Side-chain swaps in a minibinder against a Microvirga DUF2384 domain-containing protein

Target sequence: MSAAPAASIQSHDAAIVAKAVSRAAERLGLPGKVLGATIGLSEPSISRLKKGSYVLAPDSKSFELAILFLRAYRSLDAIVGGDATVAGRWLNSFNTALNARPVDAIQRITGLYQIIEYLDSRRAPL

Starting binder sequence: MSERARRERRIARLYLNIFKIAAENEDSYRAAYGAFRRFAESNRFDPALPREYLRRLRRFYRENIA

Folding the sequences together gives this model.
Amino acid sequence: MSAAPAASIQSHDAAIVAKAVSRAAERLGLPGKVLGATIGLSEPSISRLKKGSYVLAPDSKSFELAILFLRAYRSLDAIVGGDATVAGRWLNSFNTALNARPVDAIQRITGLYQIIEYLDSRRAPL
Amino acid sequence: MSERARRERRIARLYLNIFKIAAENEDSYRAAYGAFRRFAESNRFDPALPREYLRRLRRFYRENIA
């Protein structure tokens, strides 16, 4: 599984990724503490990210985790047909395949990968 | 298609989808468009690829935002 390790993006344009993270988290109803644990940022940094004032450096681990978070979001959003309420319920319900609630699992890198694999498999190609 | 071309398409699709998440109005769409174009140039993708994906991004804007 890979994010985008060989690709580069300019720092000014990384703000687009930060905005995508903020919008995805808002639609999912993800608490700032959970988002922070997911992408490796403190709660004050998440607050600044949501305000558009946090610089998410493209060469940082947080940027890499943000890309993975957004990959998970895209897969979930596609499965639920854009229904944020359904997505939120899925995040907060115990999932036997993950042996956890996704909202808890996503806070650990191993759990984030498990979620991506789970969601990608449910979007089975035709 | 070569392994490099498949990798380039996978990466481009990932970032196109990410930039679409950020595009909610004309200003953020124009920012996303420029960012994707610069991203493709910086990574030296086959020119046909950014041309295709920028067309898709423009269509997304017209159908969902404009």
């Amino acid at each position: 599984m890979s994010a985008a390790p060989a690709a580069s993006i300019q720092s000014h344009d990384a703000a687009i990724v930060a905005k995508a993270v903020s919008r995805a988290a808002e639609r999912l109803g993800l608490p700032g503490k959970v988002l922070g644990a997911t992408i490796g940022l403190s709660e004050p940094s998440i607050s600044r990210l949501k305000k558009g004032s946090y610089v998410l450096a493209p060469d940082s681990k947080s940027f890499e985790l943000a890309i993975l978070f957004l990959r998970a979001y895209r897969s979930l959003d596609a499965i639920v047909g854009g229904d944020a309420t359904v997505a939120g319920r899925w995040l907060n319900s115990f999932n036997t395949a993950l042996n956890a609630r996704p909202v808890d699992a996503i806070q650990r890198i191993t759990g984030l990968y498990q979620i991506i694999e789970y969601l990608d498999s449910r979007r089975a190609p035709l | 298609m070569s392994e490099r071309a498949r990798r380039e398409r996978r990466i481009a699709r990932l970032y196109l989808n990410i930039f679409k998440i950020a595009a909610e109005n004309e200003d953020s769409y124009r920012a996303a468009y420029g960012a994707f174009r610069r991203f493709a140039e910086s990574n030296r993708f086959d020119p046909a690829l950014p041309r295709e994906y920028l067309r898709r991004l423009r269509r997304f804007y017209r159908e969902n935002i404009a």

The site comprises an N-terminal loop of the target (P5 to Q10) and two helical stretches (H12 to R27 and F63 to R74). It offers nonpolar surface at I9, I16, A20, I67, L70 and Y73, positive charge at K19, R23, R27, R71 and R74, and negative charge at D13. The 66-residue binder meets it with helices 1 and 2 and the loop between them.

All structures and binding outcomes here come from computation, not measurement. Each variant is made from, and compared with, the baseline, the best design so far.

(1) I21V+A23D. Binder I21, in helix 1, rests against target A20 and Y73 and makes a backbone hydrogen bond to R23, which binder loop residue A23 only grazes. Predicted binding is greatly reduced, and no reliable binding mode emerges. Valine may be too short for the nonpolar patch, but the two swaps cannot be separated.

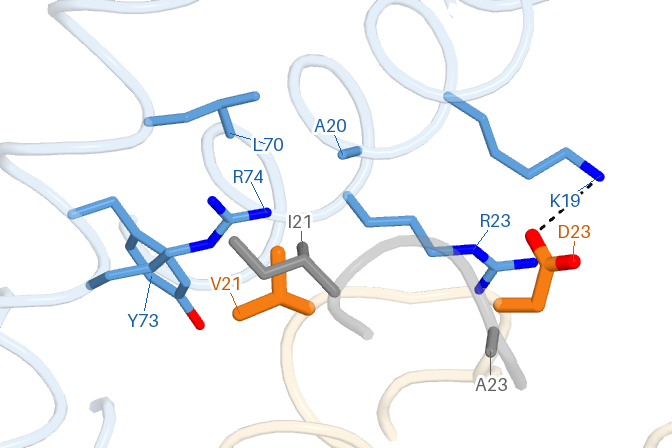
I21V+A23D near target A20, R23 and Y73, with old side chains gray, new ones orange and target residues blue. The close-ups each come from a single predicted structure, whose polar contacts are dashed; the description keeps to bonds found in a majority of the models.

(2) S28E. Binder S28, in helix 2, lies just within reach of target K19. The swap is predicted to destabilize the complex severely. The binder's placement becomes uncertain, so no contacts explain why an acid beside a lysine fares poorly.

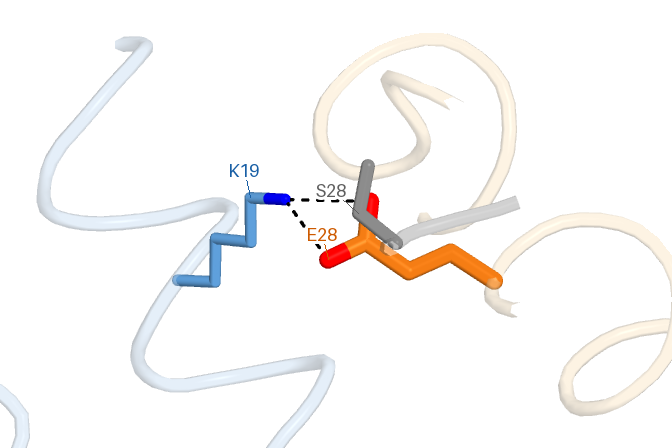
S28E beside target K19.

(3) R38I. In helix 2, binder R38 forms a salt bridge with target D13. Predicted binding falls sharply, leaving no well-defined complex. Isoleucine cannot pair with a carboxylate, so loss of the bridge is the likely cause.

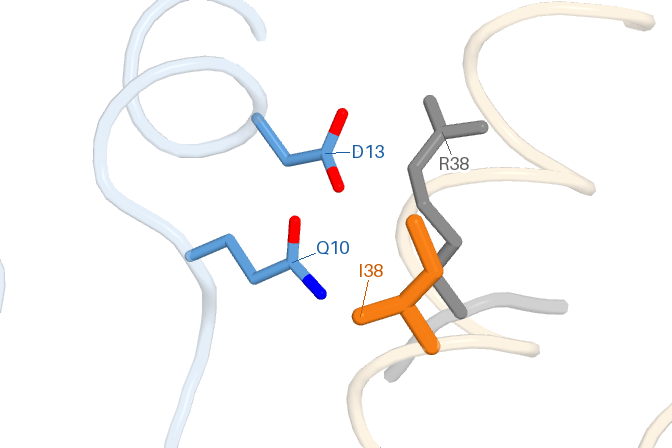
R38I overlaid on the baseline pose, with target Q10 and D13.

(4) N43Q. Binder N43, in helix 2, touches target A7 and hydrogen bonds to the backbone of S8. Predicted binding is much reduced, with no dependable pose. Glutamine keeps the amide, but its extra methylene may carry that group past its backbone partner.

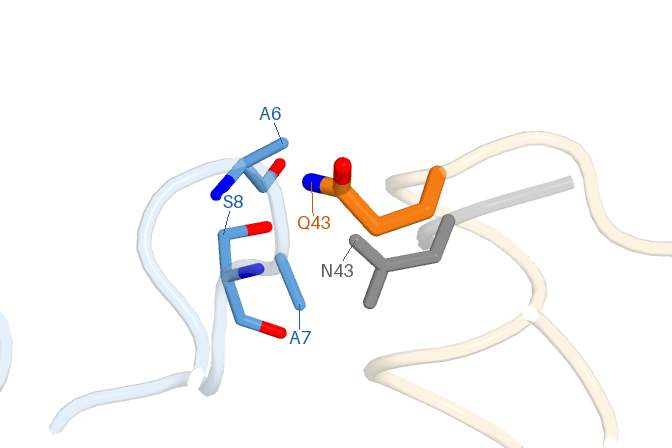
N43Q overlaid on the baseline pose, with target A6, A7 and S8.

(5) F39V. The ring of binder F39, in helix 2, lies along target A7, S8 and I9. This variant is predicted to be far less stable as a complex, and its geometry is unresolved. Valine probably cannot span this loop, and it also suits a helix less well.

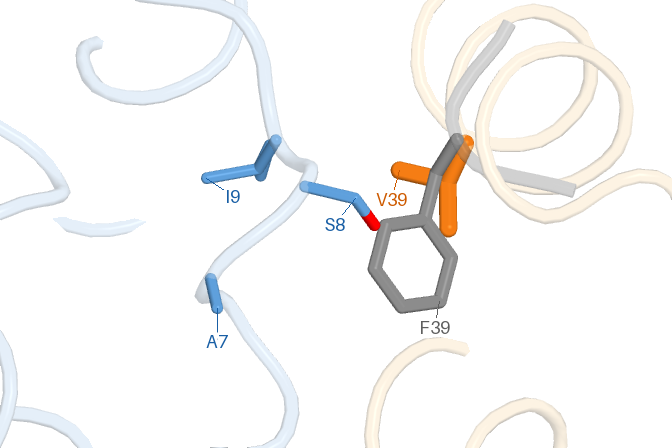
F39V beside target A7, S8 and I9.

(6) Y15D+F39Y. Binder Y15, in helix 1, contacts target I67, while binder F39 covers target A7 to I9. The pair greatly reduces predicted binding, and the binder cannot be placed with confidence. Both swaps add polarity near nonpolar surface, and either could be responsible.

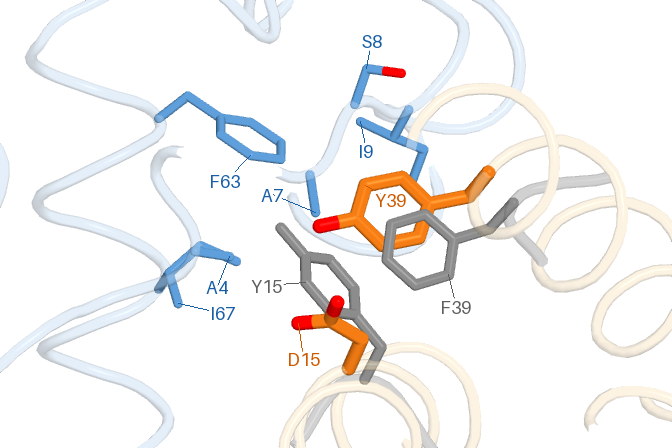
Y15D+F39Y overlaid on the baseline pose, with target A7, S8, I9, F63 and I67.

(7) A22N. Binder A22, in helix 1, tucks its methyl among target I16, K19 and A20. Strong destabilization of the complex is predicted, with no settled arrangement. The space seems too tight for a larger, polar side chain.

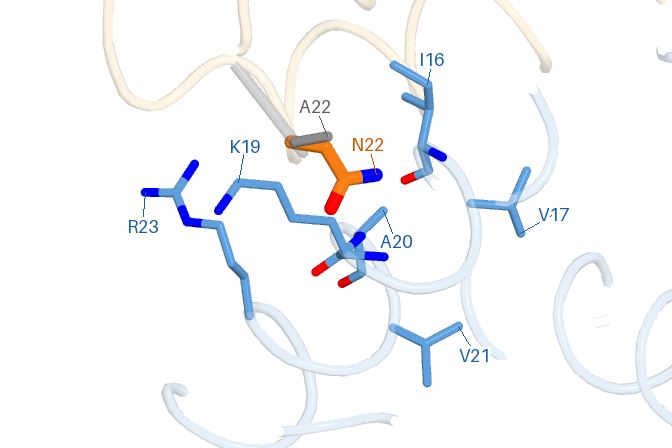
A22N overlaid on the baseline pose, with target I16, K19 and A20.

(8) Y15A. This swap replaces the binder ring that meets target I67 with a methyl. Predicted binding drops steeply, and no trustworthy pose remains. Since no charge is introduced, the ring's packing appears to matter in itself.

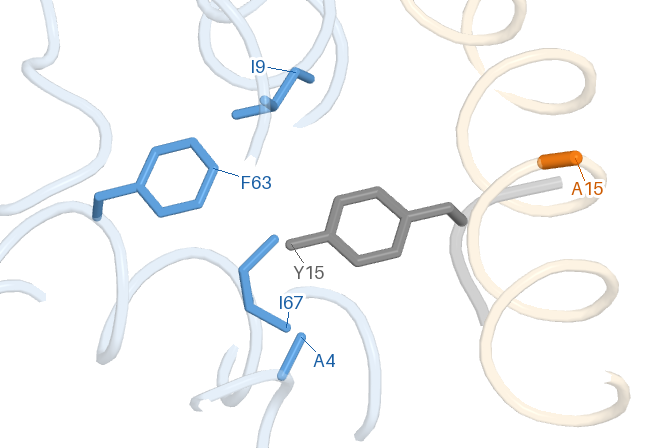
Y15A overlaid on the baseline pose, with target I9, F63 and I67.

(9) N17D+E24F. Binder N17, in helix 1, leans on target R74, and binder loop residue E24 forms salt bridges with target K19 and R23. Predicted binding is heavily reduced, and the interface is undefined. Phenylalanine cannot keep those bridges, a plausible cause, although N17D may also contribute.

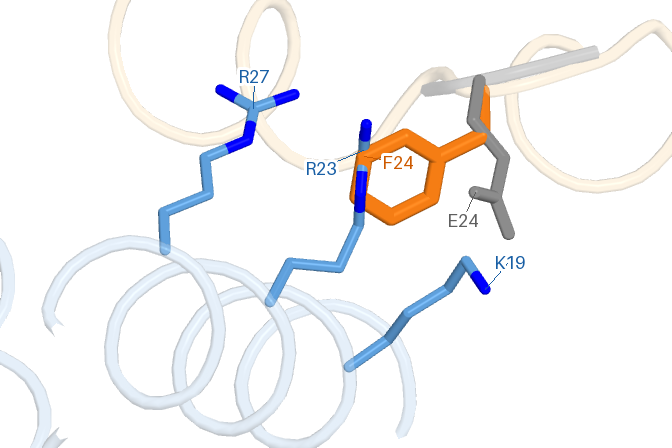
E24F overlaid on the baseline pose, with target K19, R23 and R27.

(10) A40L+L57F. Binder A40, in helix 2, and L57, in helix 3, have no persistent contact with the target. Predicted binding is improved, and both swaps enter the baseline. Neither new residue engages the target, and binder F39 loses its contact with target I9, so the interface does not explain the gain. Larger nonpolar side chains may pack the binder's own helices better, but neither swap can be credited alone.

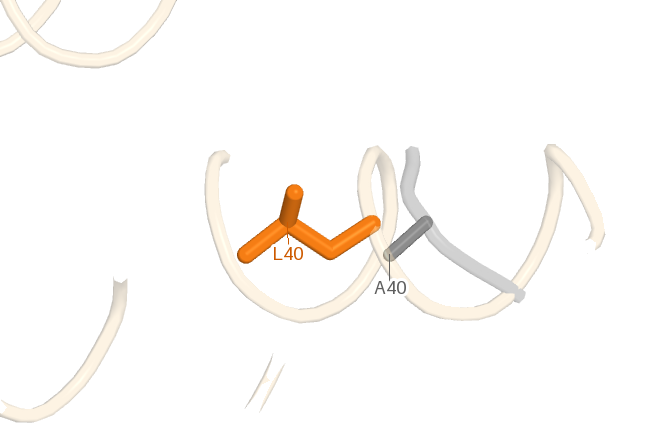
A40L, with no target residue near enough to show.

(11) P50A. Binder P50, in helix 3, makes no lasting target contact. The swap is predicted to stabilize the complex and is carried forward. A50 also stays off the interface, but binder Y15 now reaches target I9, and binder F39 regains it. Alanine supplies the backbone NH that proline lacks, which may regularize helix 3 and indirectly help seat the binding face.

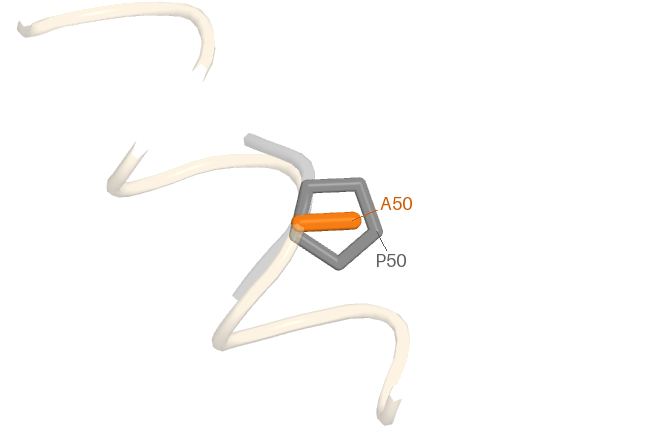
P50A, with no target residue close enough to draw.

(12) S42T. Binder S42, in helix 2, brushes target S8 and Q10. Predicted binding is essentially unchanged, and the baseline keeps serine. T42 only skims Q10, and elsewhere a hydrogen bond from binder N17 to target R74 is lost. This peripheral position probably has room for a methyl but little use for it.

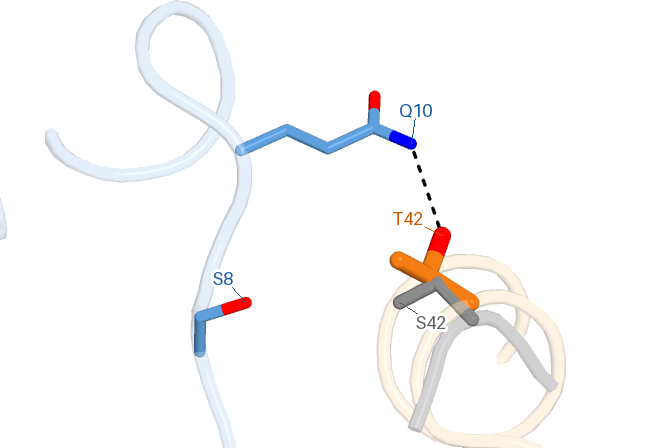
S42T beside target S8 and Q10.

(13) S28E. The swap at binder S28, marginally in contact with target K19, now comes on a baseline carrying A40L+L57F+P50A. Predicted binding is improved, and the swap is kept. E28 forms salt bridges with target K19 and R23, while binder E24 leaves K19 and gains a bridge to target R27. Binder I11 and I21 also gain packing against target P5 and R23, respectively. Two glutamates likely cover this basic patch better than one. The contrast with variant 2 suggests that the intervening swaps help position E28.

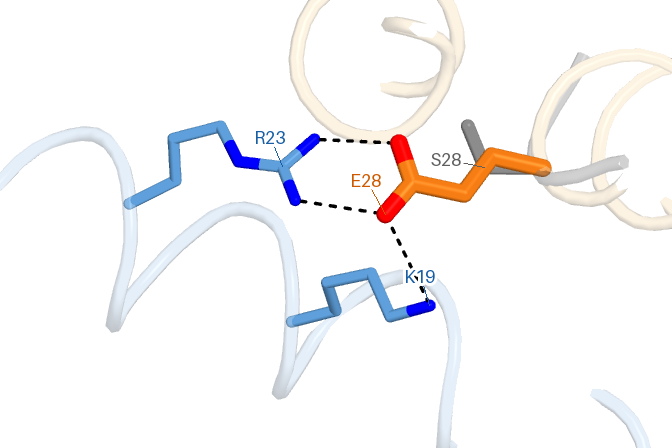
S28E beside target K19 and R23.

(14) I18K+S42N. Binder I18, in helix 1, sits against target I67 and L70, and binder S42 lightly touches target S8 and Q10. A large reduction in predicted binding follows, with no credible pose. Burying lysine's charge on nonpolar surface is the likelier cause, though the swaps are not tested separately.

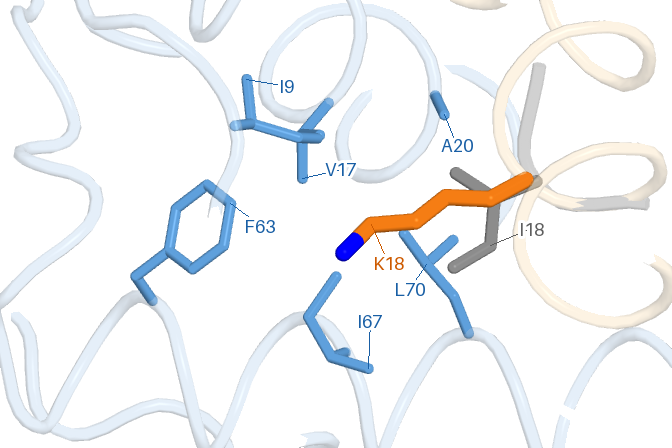
I18K overlaid on the baseline pose, with target V17, I67 and L70.

(15) A22D. In the current baseline, binder A22 nestles against target K19 and A20. The swap is predicted to destabilize the complex greatly. D22 makes only glancing contact with target I16, K19 and R23. Binder Y15 and F39 both lose target I9, and binder N17 loses its hydrogen bond to target R74. As with asparagine, size and polarity probably prevent close approach, despite the positive charges nearby.

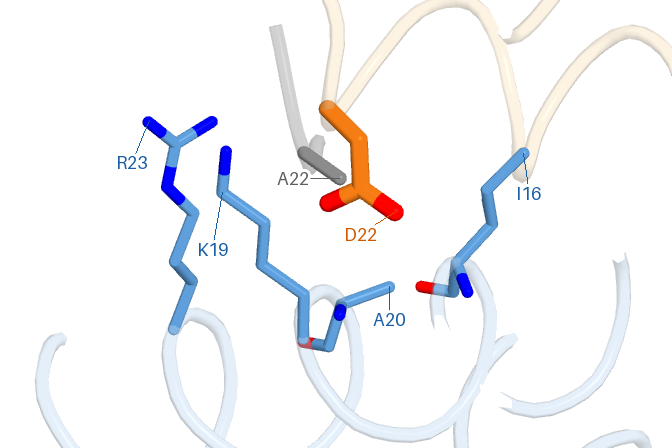
A22D among target I16, K19, A20 and R23.

(16) A32L. Binder A32, in helix 2, scarcely reaches target I16. Predicted binding is strongly reduced, and the baseline stands. L32 does pack against I16, but the binder shifts. Binder I18 gains target V17, binder A23 a backbone hydrogen bond to target R23, and binder E24 a salt bridge with target K19. Meanwhile binder L14 loses target R71, and binder Y15 and I18 lose target I67. The added bulk apparently levers helix 1 away from those partners.

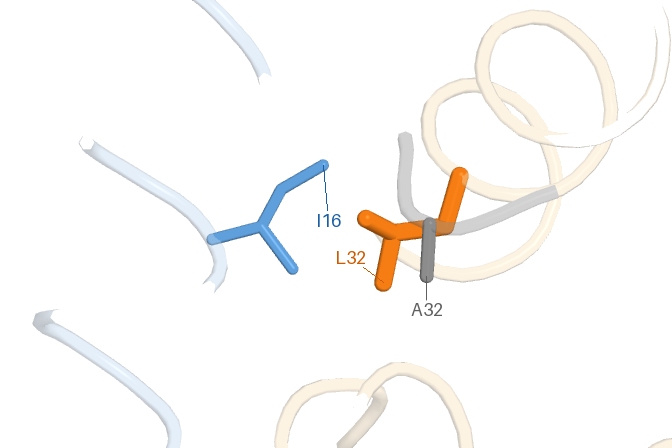
A32L beside target I16.

The best design is variant 13, carrying S28E+A40L+P50A+L57F. Its predicted binding is greatly improved over the start, and its interface is modelled with confidence.

Final binder sequence: MSERARRERRIARLYLNIFKIAAENEDEYRAAYGAFRRFLESNRFDPALAREYLRRFRRFYRENIA

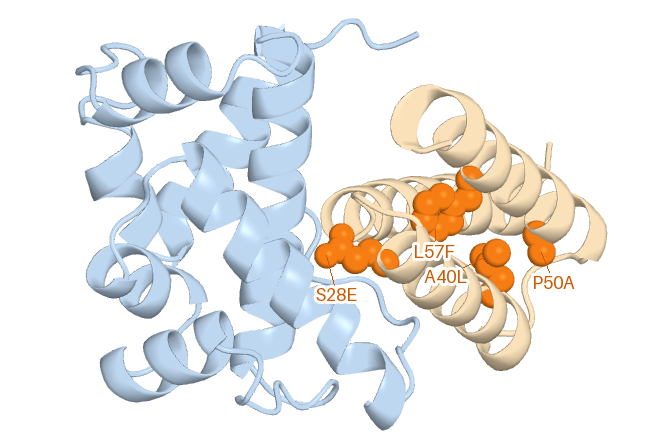
The final complex, with the target pale blue, the binder pale orange and side chains that differ from the start as orange spheres.

The predictions favor a largely nonpolar face on binder helix 1: an aromatic ring at 15 for target I9 and I67, isoleucine at 18 for target I67 and L70, and isoleucine at 21 for target A20 and Y73, though 18 and 21 are varied only in paired swaps. Binder I11, L14 and F19, never varied, complete this face, and N17 hydrogen bonds to target R74. On binder helix 2, they favor arginine at 38 for target D13, with phenylalanine at 39 and asparagine at 43 for the target's N-terminal loop.

Glutamates at binder 24 and 28 suit target K19, R23 and R27, but E28 improves predicted binding only on the baseline carrying L40, A50 and F57, all outside the interface. The predictions favor alanine at binder 22 and 32, and disfavor enlarging either, trimming the rings at 15 and 39, lengthening the amide at 43 or removing the charge at 38.